Researcher: An arginine on a helix stands out at this site, beside some strands and a glycine-rich loop. The target is an ArnR1-like winged helix-turn-helix domain-containing protein from unclassified Nitrososphaerota, possibly just one domain of it.

Target sequence: MLEGKLGALEIFESILVNLSGGPVRRTHLTHKANLDSRLATKHIGTLIELGLVTKLAREGSYFIATGKGRDFLEQYYELVKLVNSNRTVIID

Starting nanobody: EVQLVESGGGQVETGGSLRLSCQASGSLSGIDHMAWFRQRPGKEREFVATINLIDDKLTYGSSVKGRFTISRDNAKSTVYLQMNSLKPEDTAVYYCYANDEYGESWGQGTQVTVSS

Structure prediction before any mutation:
Amino acid sequence: MLEGKLGALEIFESILVNLSGGPVRRTHLTHKANLDSRLATKHIGTLIELGLVTKLAREGSYFIATGKGRDFLEQYYELVKLVNSNRTVIID
Amino acid sequence: EVQLVESGGGQVETGGSLRLSCQASGSLSGIDHMAWFRQRPGKEREFVATINLIDDKLTYGSSVKGRFTISRDNAKSTVYLQMNSLKPEDTAVYYCYANDEYGESWGQGTQVTVSS
Repeated sequence: MLEGKLGALEIFESILVNLSGGPVRRTHLTHKANLDSRLATKHIGTLIELGLVTKLAREGSYFIATGKGRDFLEQYYELVKLVNSNRTVIID
Repeated sequence: EVQLVESGGGQVETGGSLRLSCQASGSLSGIDHMAWFRQRPGKEREFVATINLIDDKLTYGSSVKGRFTISRDNAKSTVYLQMNSLKPEDTAVYYCYANDEYGESWGQGTQVTVSS
């Protein structure tokens, strides 16, 4: 994990990639994305507001990526490829 | 607001098959996901399968993957759960679920009983 600045887009990617295999309960998602509870509440909430994530079942039981959320992941990786073209770079 | 009606439950022997149906009131347009959940005796309601109705992405719970298949028929406003290779552990009340941007809906549930 890069120390100092973990941008919102990197946090969105971390949440969305962990939803790629299907619905995940909130506590498992928070743990898998390596977020504390406050950051998880904020960023999952933002992803829902943006239409990238939605809930399945009653309040907080499961989260799942929407089609738009999966598109976001693809575009995110395309942007990373543009920065890293012709070589492998670890973003510092 | 969306009303859901399940059918197709019943009793079947181990190794058998059943197909559950869930008919939505009105068109499936506007619904984000439809899903099946189940509640086994003494257990909490658990995820079984879902279909994203916008792009047809299918996702399955680990205990049913490879045995159960979710599908849709837009003309009939219906989602199906094909259950093959049934085991006694699949005995449960199966619930149809739908959500959209504004809320969620549940069916009444249909009993599936798998006998030894």

What kind of evidence is there?

Modeller: Structures and binding effects are all model predictions, with nothing measured. Numbering is sequential along each chain, not by an antibody scheme, and mutations are always in the binder.

Researcher: Take H33F with N99L. His33 in CDR1 rests against target Leu56 and Ile64, and Asn99 in CDR3 hydrogen-bonds to the target's Lys55 backbone.

Modeller: Computed binding goes down, and the mutant cannot be placed reliably. Leucine's side chain cannot make that hydrogen bond, which may matter, but either mutation could be responsible.

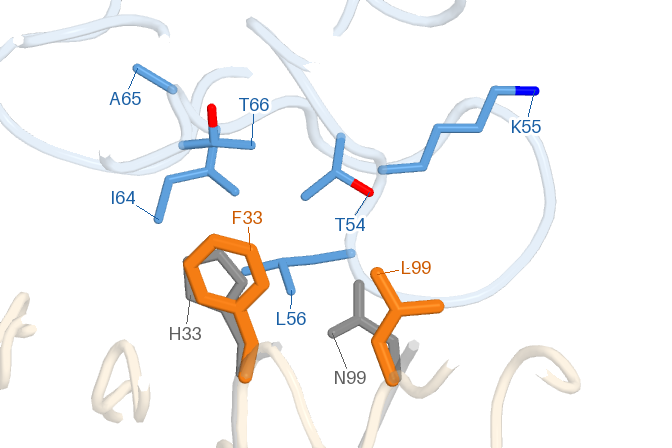
H33F and N99L overlaid on the earlier pose near target Lys55, Leu56 and Ile64, with old side chains gray, new ones orange and target residues blue. Throughout, dashed lines are the polar contacts of just the one model drawn; the description keeps to bonds found in a majority of the models.

Researcher: What about T50K and D55Y in CDR2? Thr50 touches target Pro23, and Asp55 forms a salt bridge with target Arg70.

Modeller: The pair is predicted to be very harmful, and its placement is uncertain. Tyrosine gives up the charge pairing, while lysine probably suits the nonpolar proline ring poorly.

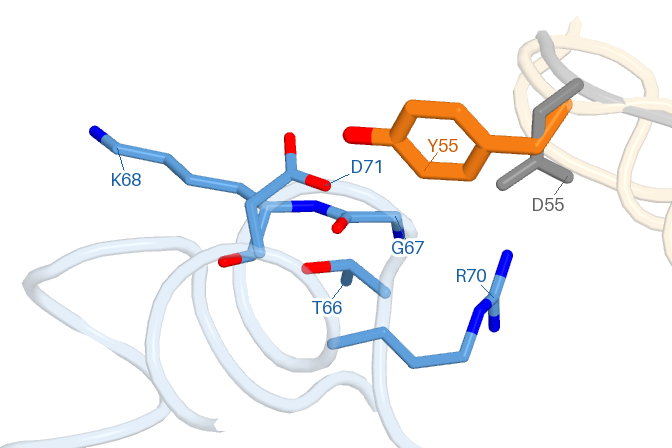
D55Y overlaid on the earlier pose near target Gly67 and Arg70.

Researcher: H33V and T50S shrink the side chains facing target Leu56, Ile64 and Pro23. What happens?

Modeller: This mutant scores below the starting design, with no dependable binding geometry. Smaller residues may leave that hydrophobic surface poorly covered.

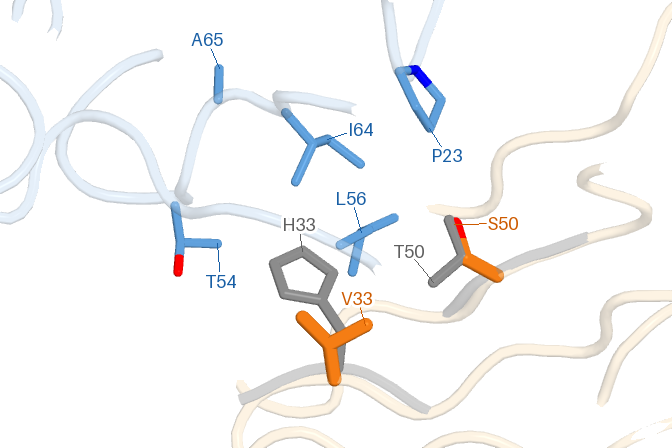
H33V and T50S overlaid near target Pro23, Leu56 and Ile64.

Researcher: Suppose T50S, facing target Pro23, comes with E104D. Glu104 in CDR3 only grazes target Ala57 and Arg58.

Modeller: The modelled interaction gets weaker, and the arrangement is unclear. Serine lacks threonine's methyl group and aspartate has less reach than glutamate, so either could lose contact.

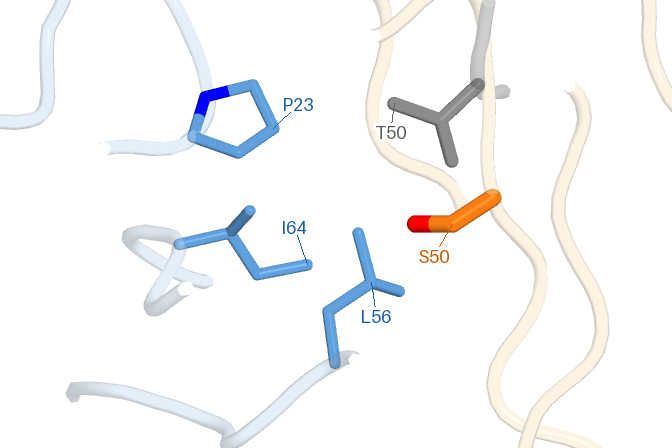
T50S near target Pro23, Leu56 and Ile64.

Researcher: And D55G with Y97F? Asp55 pairs with target Arg70. Tyr97 in CDR3 lies against target Leu56 and Ala57 and hydrogen-bonds to the latter's backbone.

Modeller: By the model, it is less likely to bind. No pose is trustworthy, but removing both a carboxylate and a hydroxyl plausibly costs the polar links at both sites.

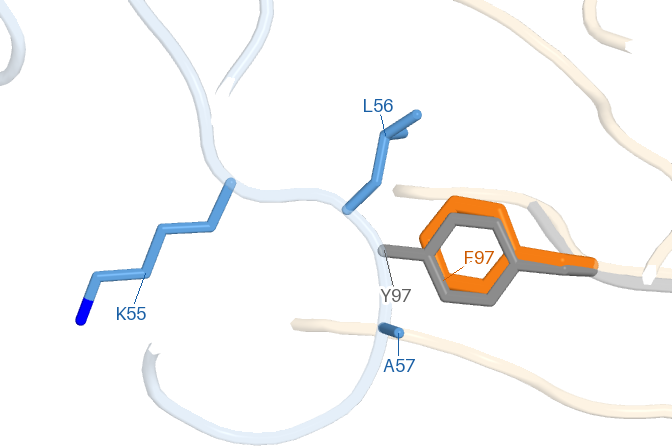
Y97F overlaid near target Lys55, Leu56 and Ala57.

Researcher: Y97K and N99D put charges where the binder hydrogen-bonds to the backbone of target Ala57 and Lys55. How do they fare?

Modeller: Computed binding drops sharply, leaving no settled complex. Lysine lacks the ring that covers target Leu56, and burying charges against a strand is probably costly.

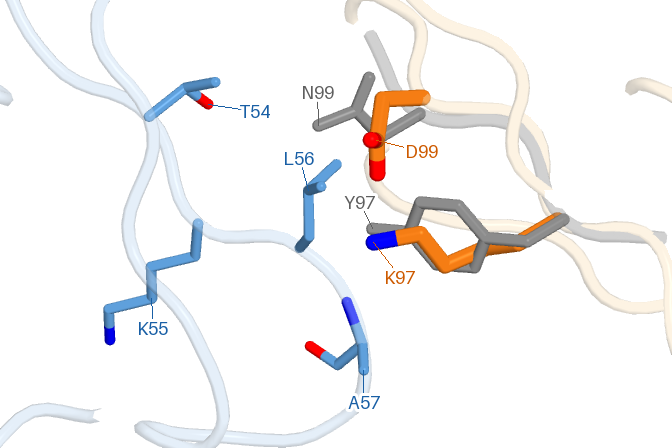
Y97K and N99D overlaid near target Lys55, Leu56 and Ala57.

Researcher: Consider D55E and K57V. Asp55 and its CDR2 neighbour Lys57 both contact target Arg70.

Modeller: Together they are predicted to be harmful, and the model cannot fix the binder's position. Keeping the negative charge is not enough here; glutamate may be too long, or valine too short.

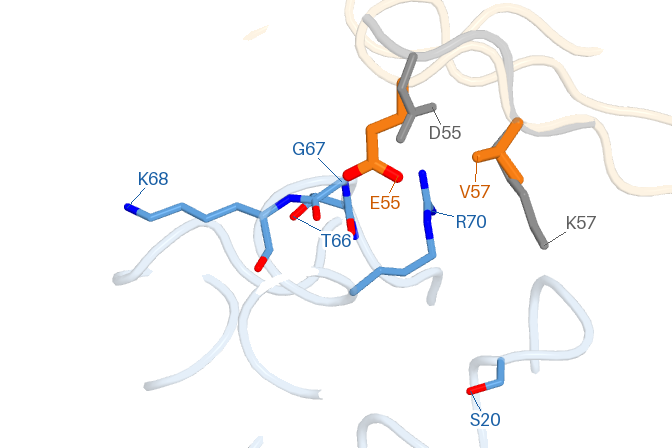
D55E and K57V overlaid near target Ser20 and Arg70.

Researcher: What of D55S with T59V? Asp55 has the salt bridge to target Arg70, and Thr59 in CDR2 sits against target Gly21 and Gly22.

Modeller: They score below the starting design, without a reliable pose. Serine cannot pair charges, and valine may be less suited than threonine to the loop's exposed backbone.

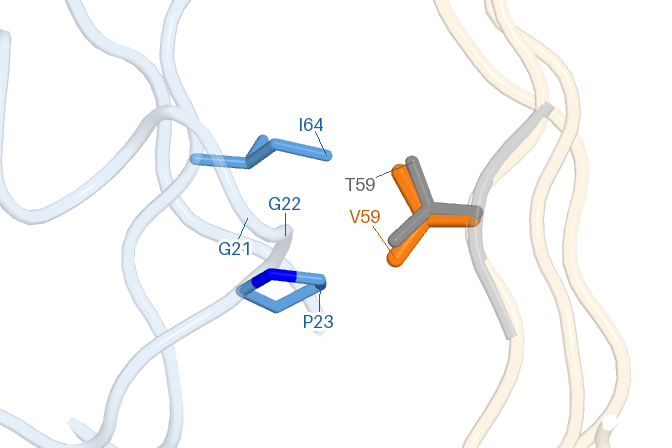
T59V overlaid near target Gly21, Gly22 and Pro23.

Researcher: How about H33Y with N99L, replacing the histidine on target Leu56 and Ile64 and the asparagine bonded to target Lys55?

Modeller: The modelled interaction weakens, and its geometry is doubtful. Both mutants containing Leu99 lose ground, which casts suspicion on it, though each also changes position 33.

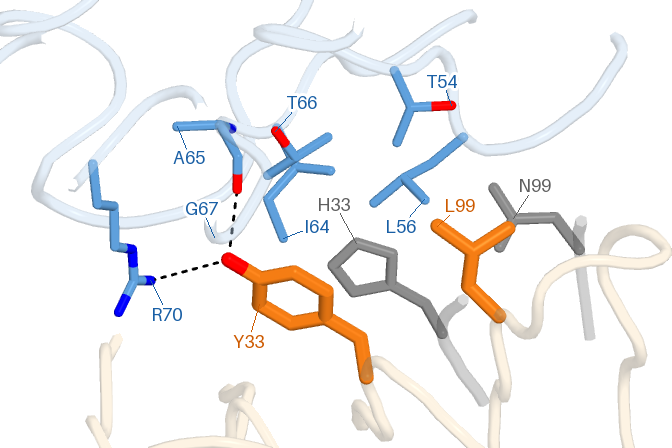
H33Y and N99L with target Thr54, Leu56 and Ile64.

Researcher: T59R and E104Y enlarge the residue against target Gly21 and Gly22 and the one skimming target Ala57 and Arg58. The result?

Modeller: The mutant is much less likely to bind, by the model, and finds no clear placement. Arginine may crowd the glycine loop, while tyrosine removes an acid near target Arg58.

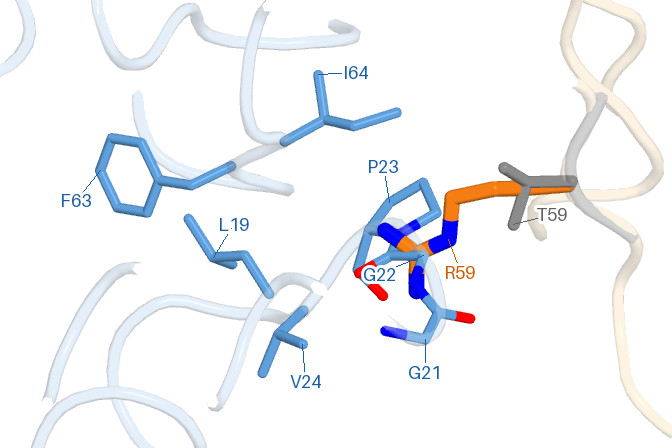
T59R overlaid near target Gly21, Gly22 and Pro23.

Researcher: What about H33F with K57Y? His33 contacts target Leu56 and Ile64, and Lys57 lies along target Arg70.

Modeller: Computed binding goes up substantially, and this becomes the working design. Phe33 keeps both contacts and adds target Thr54. Tyr57 lies against target Arg70 and hydrogen-bonds to the target's Ser20 backbone. Phenylalanine likely suits the hydrophobic patch, and tyrosine replaces a positive charge beside arginine with a ring it can rest on. Their shares of the gain cannot be separated.

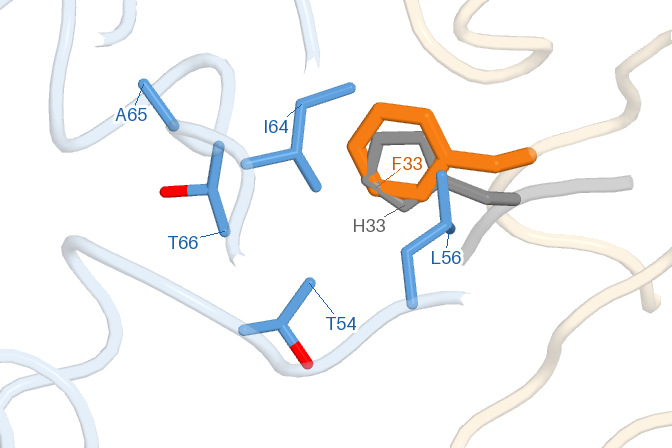
H33F near target Thr54, Leu56 and Ile64.

Researcher: From there, take Y57F and T59D. Tyr57 engages target Ser20 and Arg70, and Thr59 meets target Gly21 and Gly22.

Modeller: That scores far below the working design, with no credible pose. Phenylalanine lacks the hydroxyl for the hydrogen bond, and aspartate may be repelled by the loop's carbonyls.

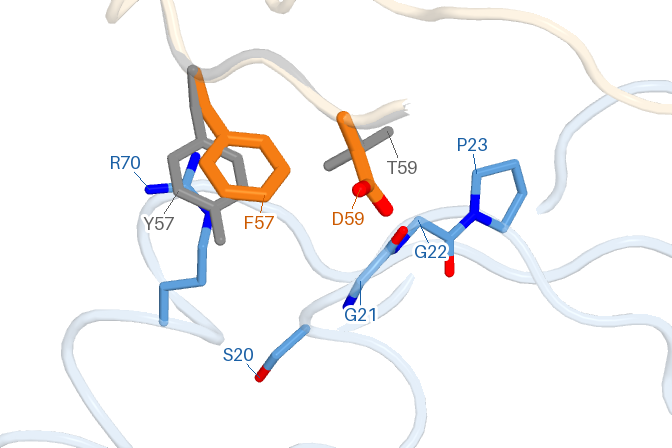
T59D and Y57F overlaid near target Ser20, Gly21, Gly22 and Arg70.

Researcher: And D55G with Y57R? Both old residues contact target Arg70, and Tyr57 also bonds to target Ser20.

Modeller: The modelled interaction gets much weaker, and the binder's position is unresolved. Removing an acid and adding an arginine probably turns attraction to target Arg70 into repulsion.

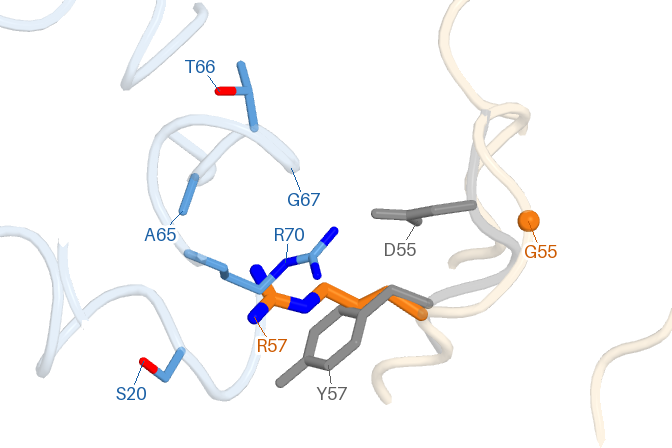
Y57R and D55G overlaid near target Ser20 and Arg70.

Researcher: D100N and E101K are in CDR3. Asp100 just brushes target Arg58, and Glu101 has no lasting target contact. What do they do?

Modeller: They are predicted to be helpful, and both join the working design. Neither new residue touches the target consistently, so their contacts do not explain the gain. Nearby Glu104 now lies against target Arg58 and hydrogen-bonds to the backbone of target Ala57 and Arg58, so the loop may settle differently.

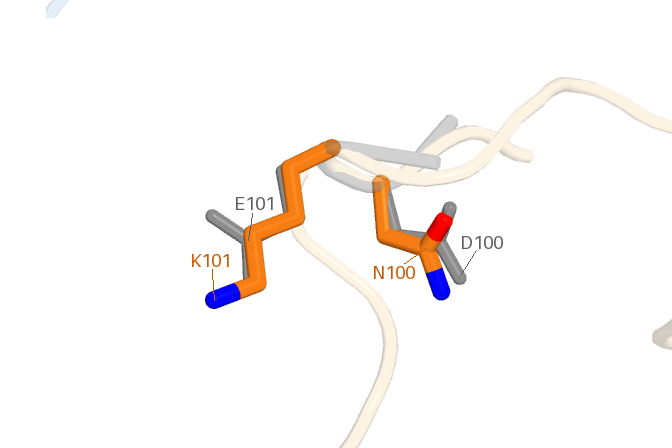
D100N and E101K, with no target residue close enough to draw.

Researcher: What about D55W and N100W, replacing the partner of target Arg70 and an asparagine with no stable contact?

Modeller: Computed binding falls steeply, and no convincing complex emerges. The salt bridge cannot form, and either bulky ring might disturb its loop.

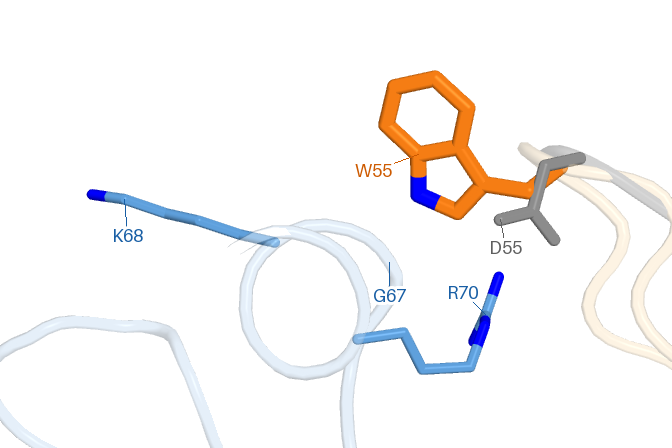
D55W overlaid near target Gly67, Lys68 and Arg70.

Researcher: Y57H and Y97F change the tyrosines bonded to the backbone of target Ser20 and Ala57. How does that go?

Modeller: By the model, binding is far less likely. His57 still touches target Arg70 and Phe97 still touches target Leu56, but both hydrogen bonds disappear, as does position 97's packing against target Ala57. Rings alone seem insufficient.

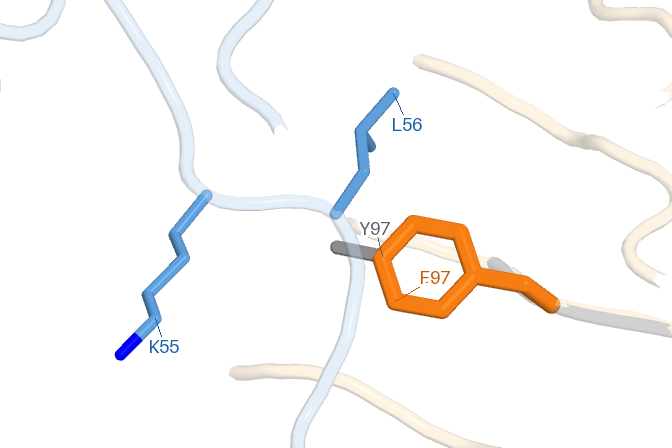
Y97F near target Lys55 and Leu56, with the old binder laid onto the new pose.

Researcher: Consider N52L with Y97M. Asn52 in CDR2 lightly touches target Gly67 and Arg70, while Tyr97 holds target Leu56 and Ala57.

Modeller: This is predicted to be strongly harmful, with the pose in doubt. Methionine offers neither ring nor hydroxyl, a likely cost, though leucine may contribute.

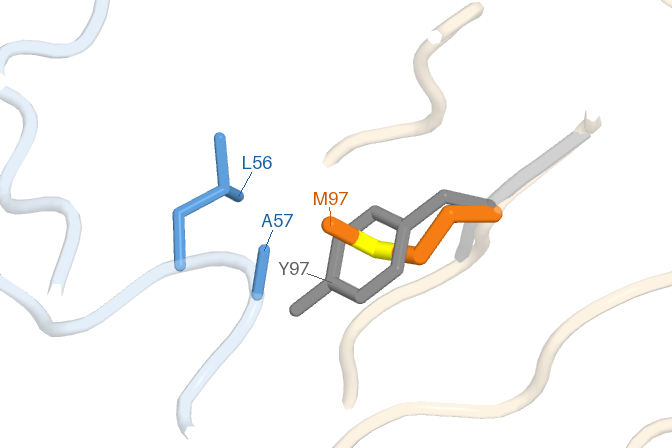
Y97M overlaid near target Leu56 and Ala57.

Researcher: And D55W with E104Y? Asp55 pairs with target Arg70, and Glu104 bonds to the backbone of target Ala57 and Arg58.

Modeller: It scores well below the working design and cannot be positioned with confidence. Both acids beside target arginines give way to large rings, probably sacrificing their polar contacts.

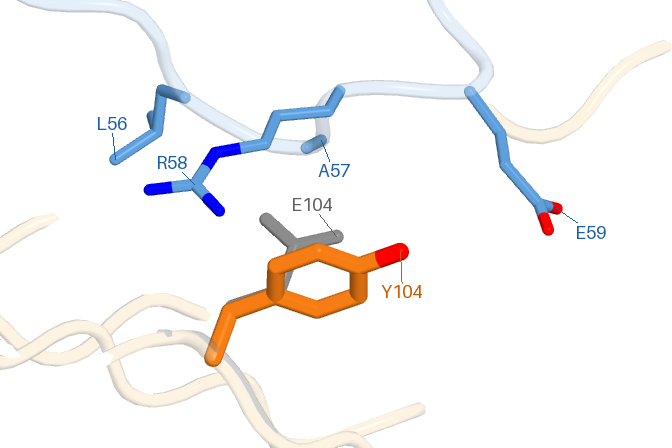
E104Y overlaid near target Ala57, Arg58 and Glu59.

Researcher: What about Y57F with N100S? Tyr57 contacts target Ser20 and Arg70, and Asn100 has no regular partner.

Modeller: The modelled interaction becomes far weaker. Phe57 stays against target Arg70 but loses the bond to target Ser20. The binder seems to shift: Thr50 leaves target Pro23, Thr59 leaves target Gly21, and framework Phe47 meets target Leu56. Ser100 makes no lasting contact, so the missing hydroxyl is the likelier cause, though an effect on CDR3 remains possible.

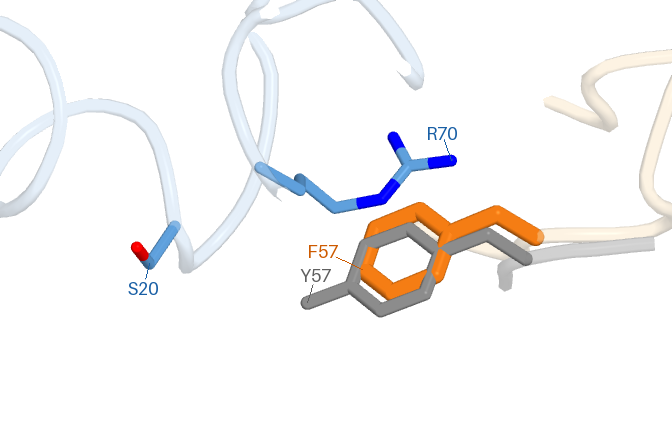
Y57F near target Ser20 and Arg70.

Researcher: Which design comes out best overall?

Modeller: The one carrying H33F, K57Y, D100N and E101K. It scores far above the start, with moderate confidence in the predicted interface.

Final sequence: EVQLVESGGGQVETGGSLRLSCQASGSLSGIDFMAWFRQRPGKEREFVATINLIDDYLTYGSSVKGRFTISRDNAKSTVYLQMNSLKPEDTAVYYCYANNKYGESWGQGTQVTVSS

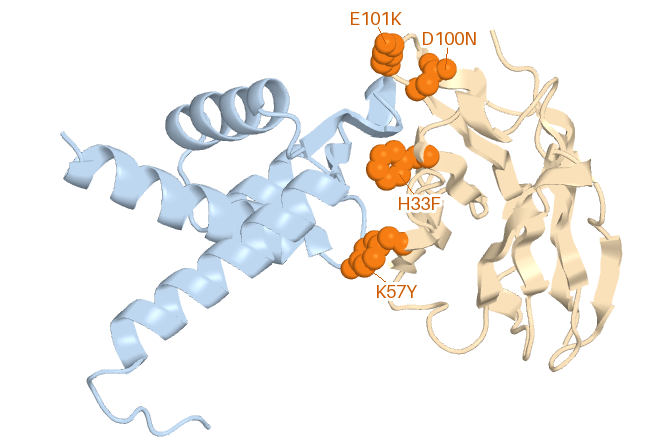
The final complex, with the target pale blue, the binder pale orange and side chains that differ from the start as orange spheres.

Researcher: So what does this target want from a binder?

Modeller: The predictions favor hydrophobic cover edged with hydrogen bonds to the target's backbone. Phe33 covers target Thr54, Leu56 and Ile64, while Tyr97, Asn99 and Glu104 bond along target Lys55 to Arg58. Target Arg70 is suited by the acid Asp55 and the ring of Tyr57, whose hydroxyl appears to anchor to target Ser20. Compact threonines at 50 and 59 fit the target's Gly21 to Pro23 loop.

The framework takes part too, though it is never varied. Phe37, Phe47 and Trp106 add packing around target Ala57, Tyr62 and Pro23, and Glu44 and Arg45 engage target Arg25.

Since mutations come in pairs, advice on single positions is inference. The predictions favor neutral Asn100 with positive Lys101, for unclear reasons. They argue against replacing Asp55 or Asn99, losing the hydroxyl at 57 or 97, putting large rings at 104, and placing charges against the target's glycine loop.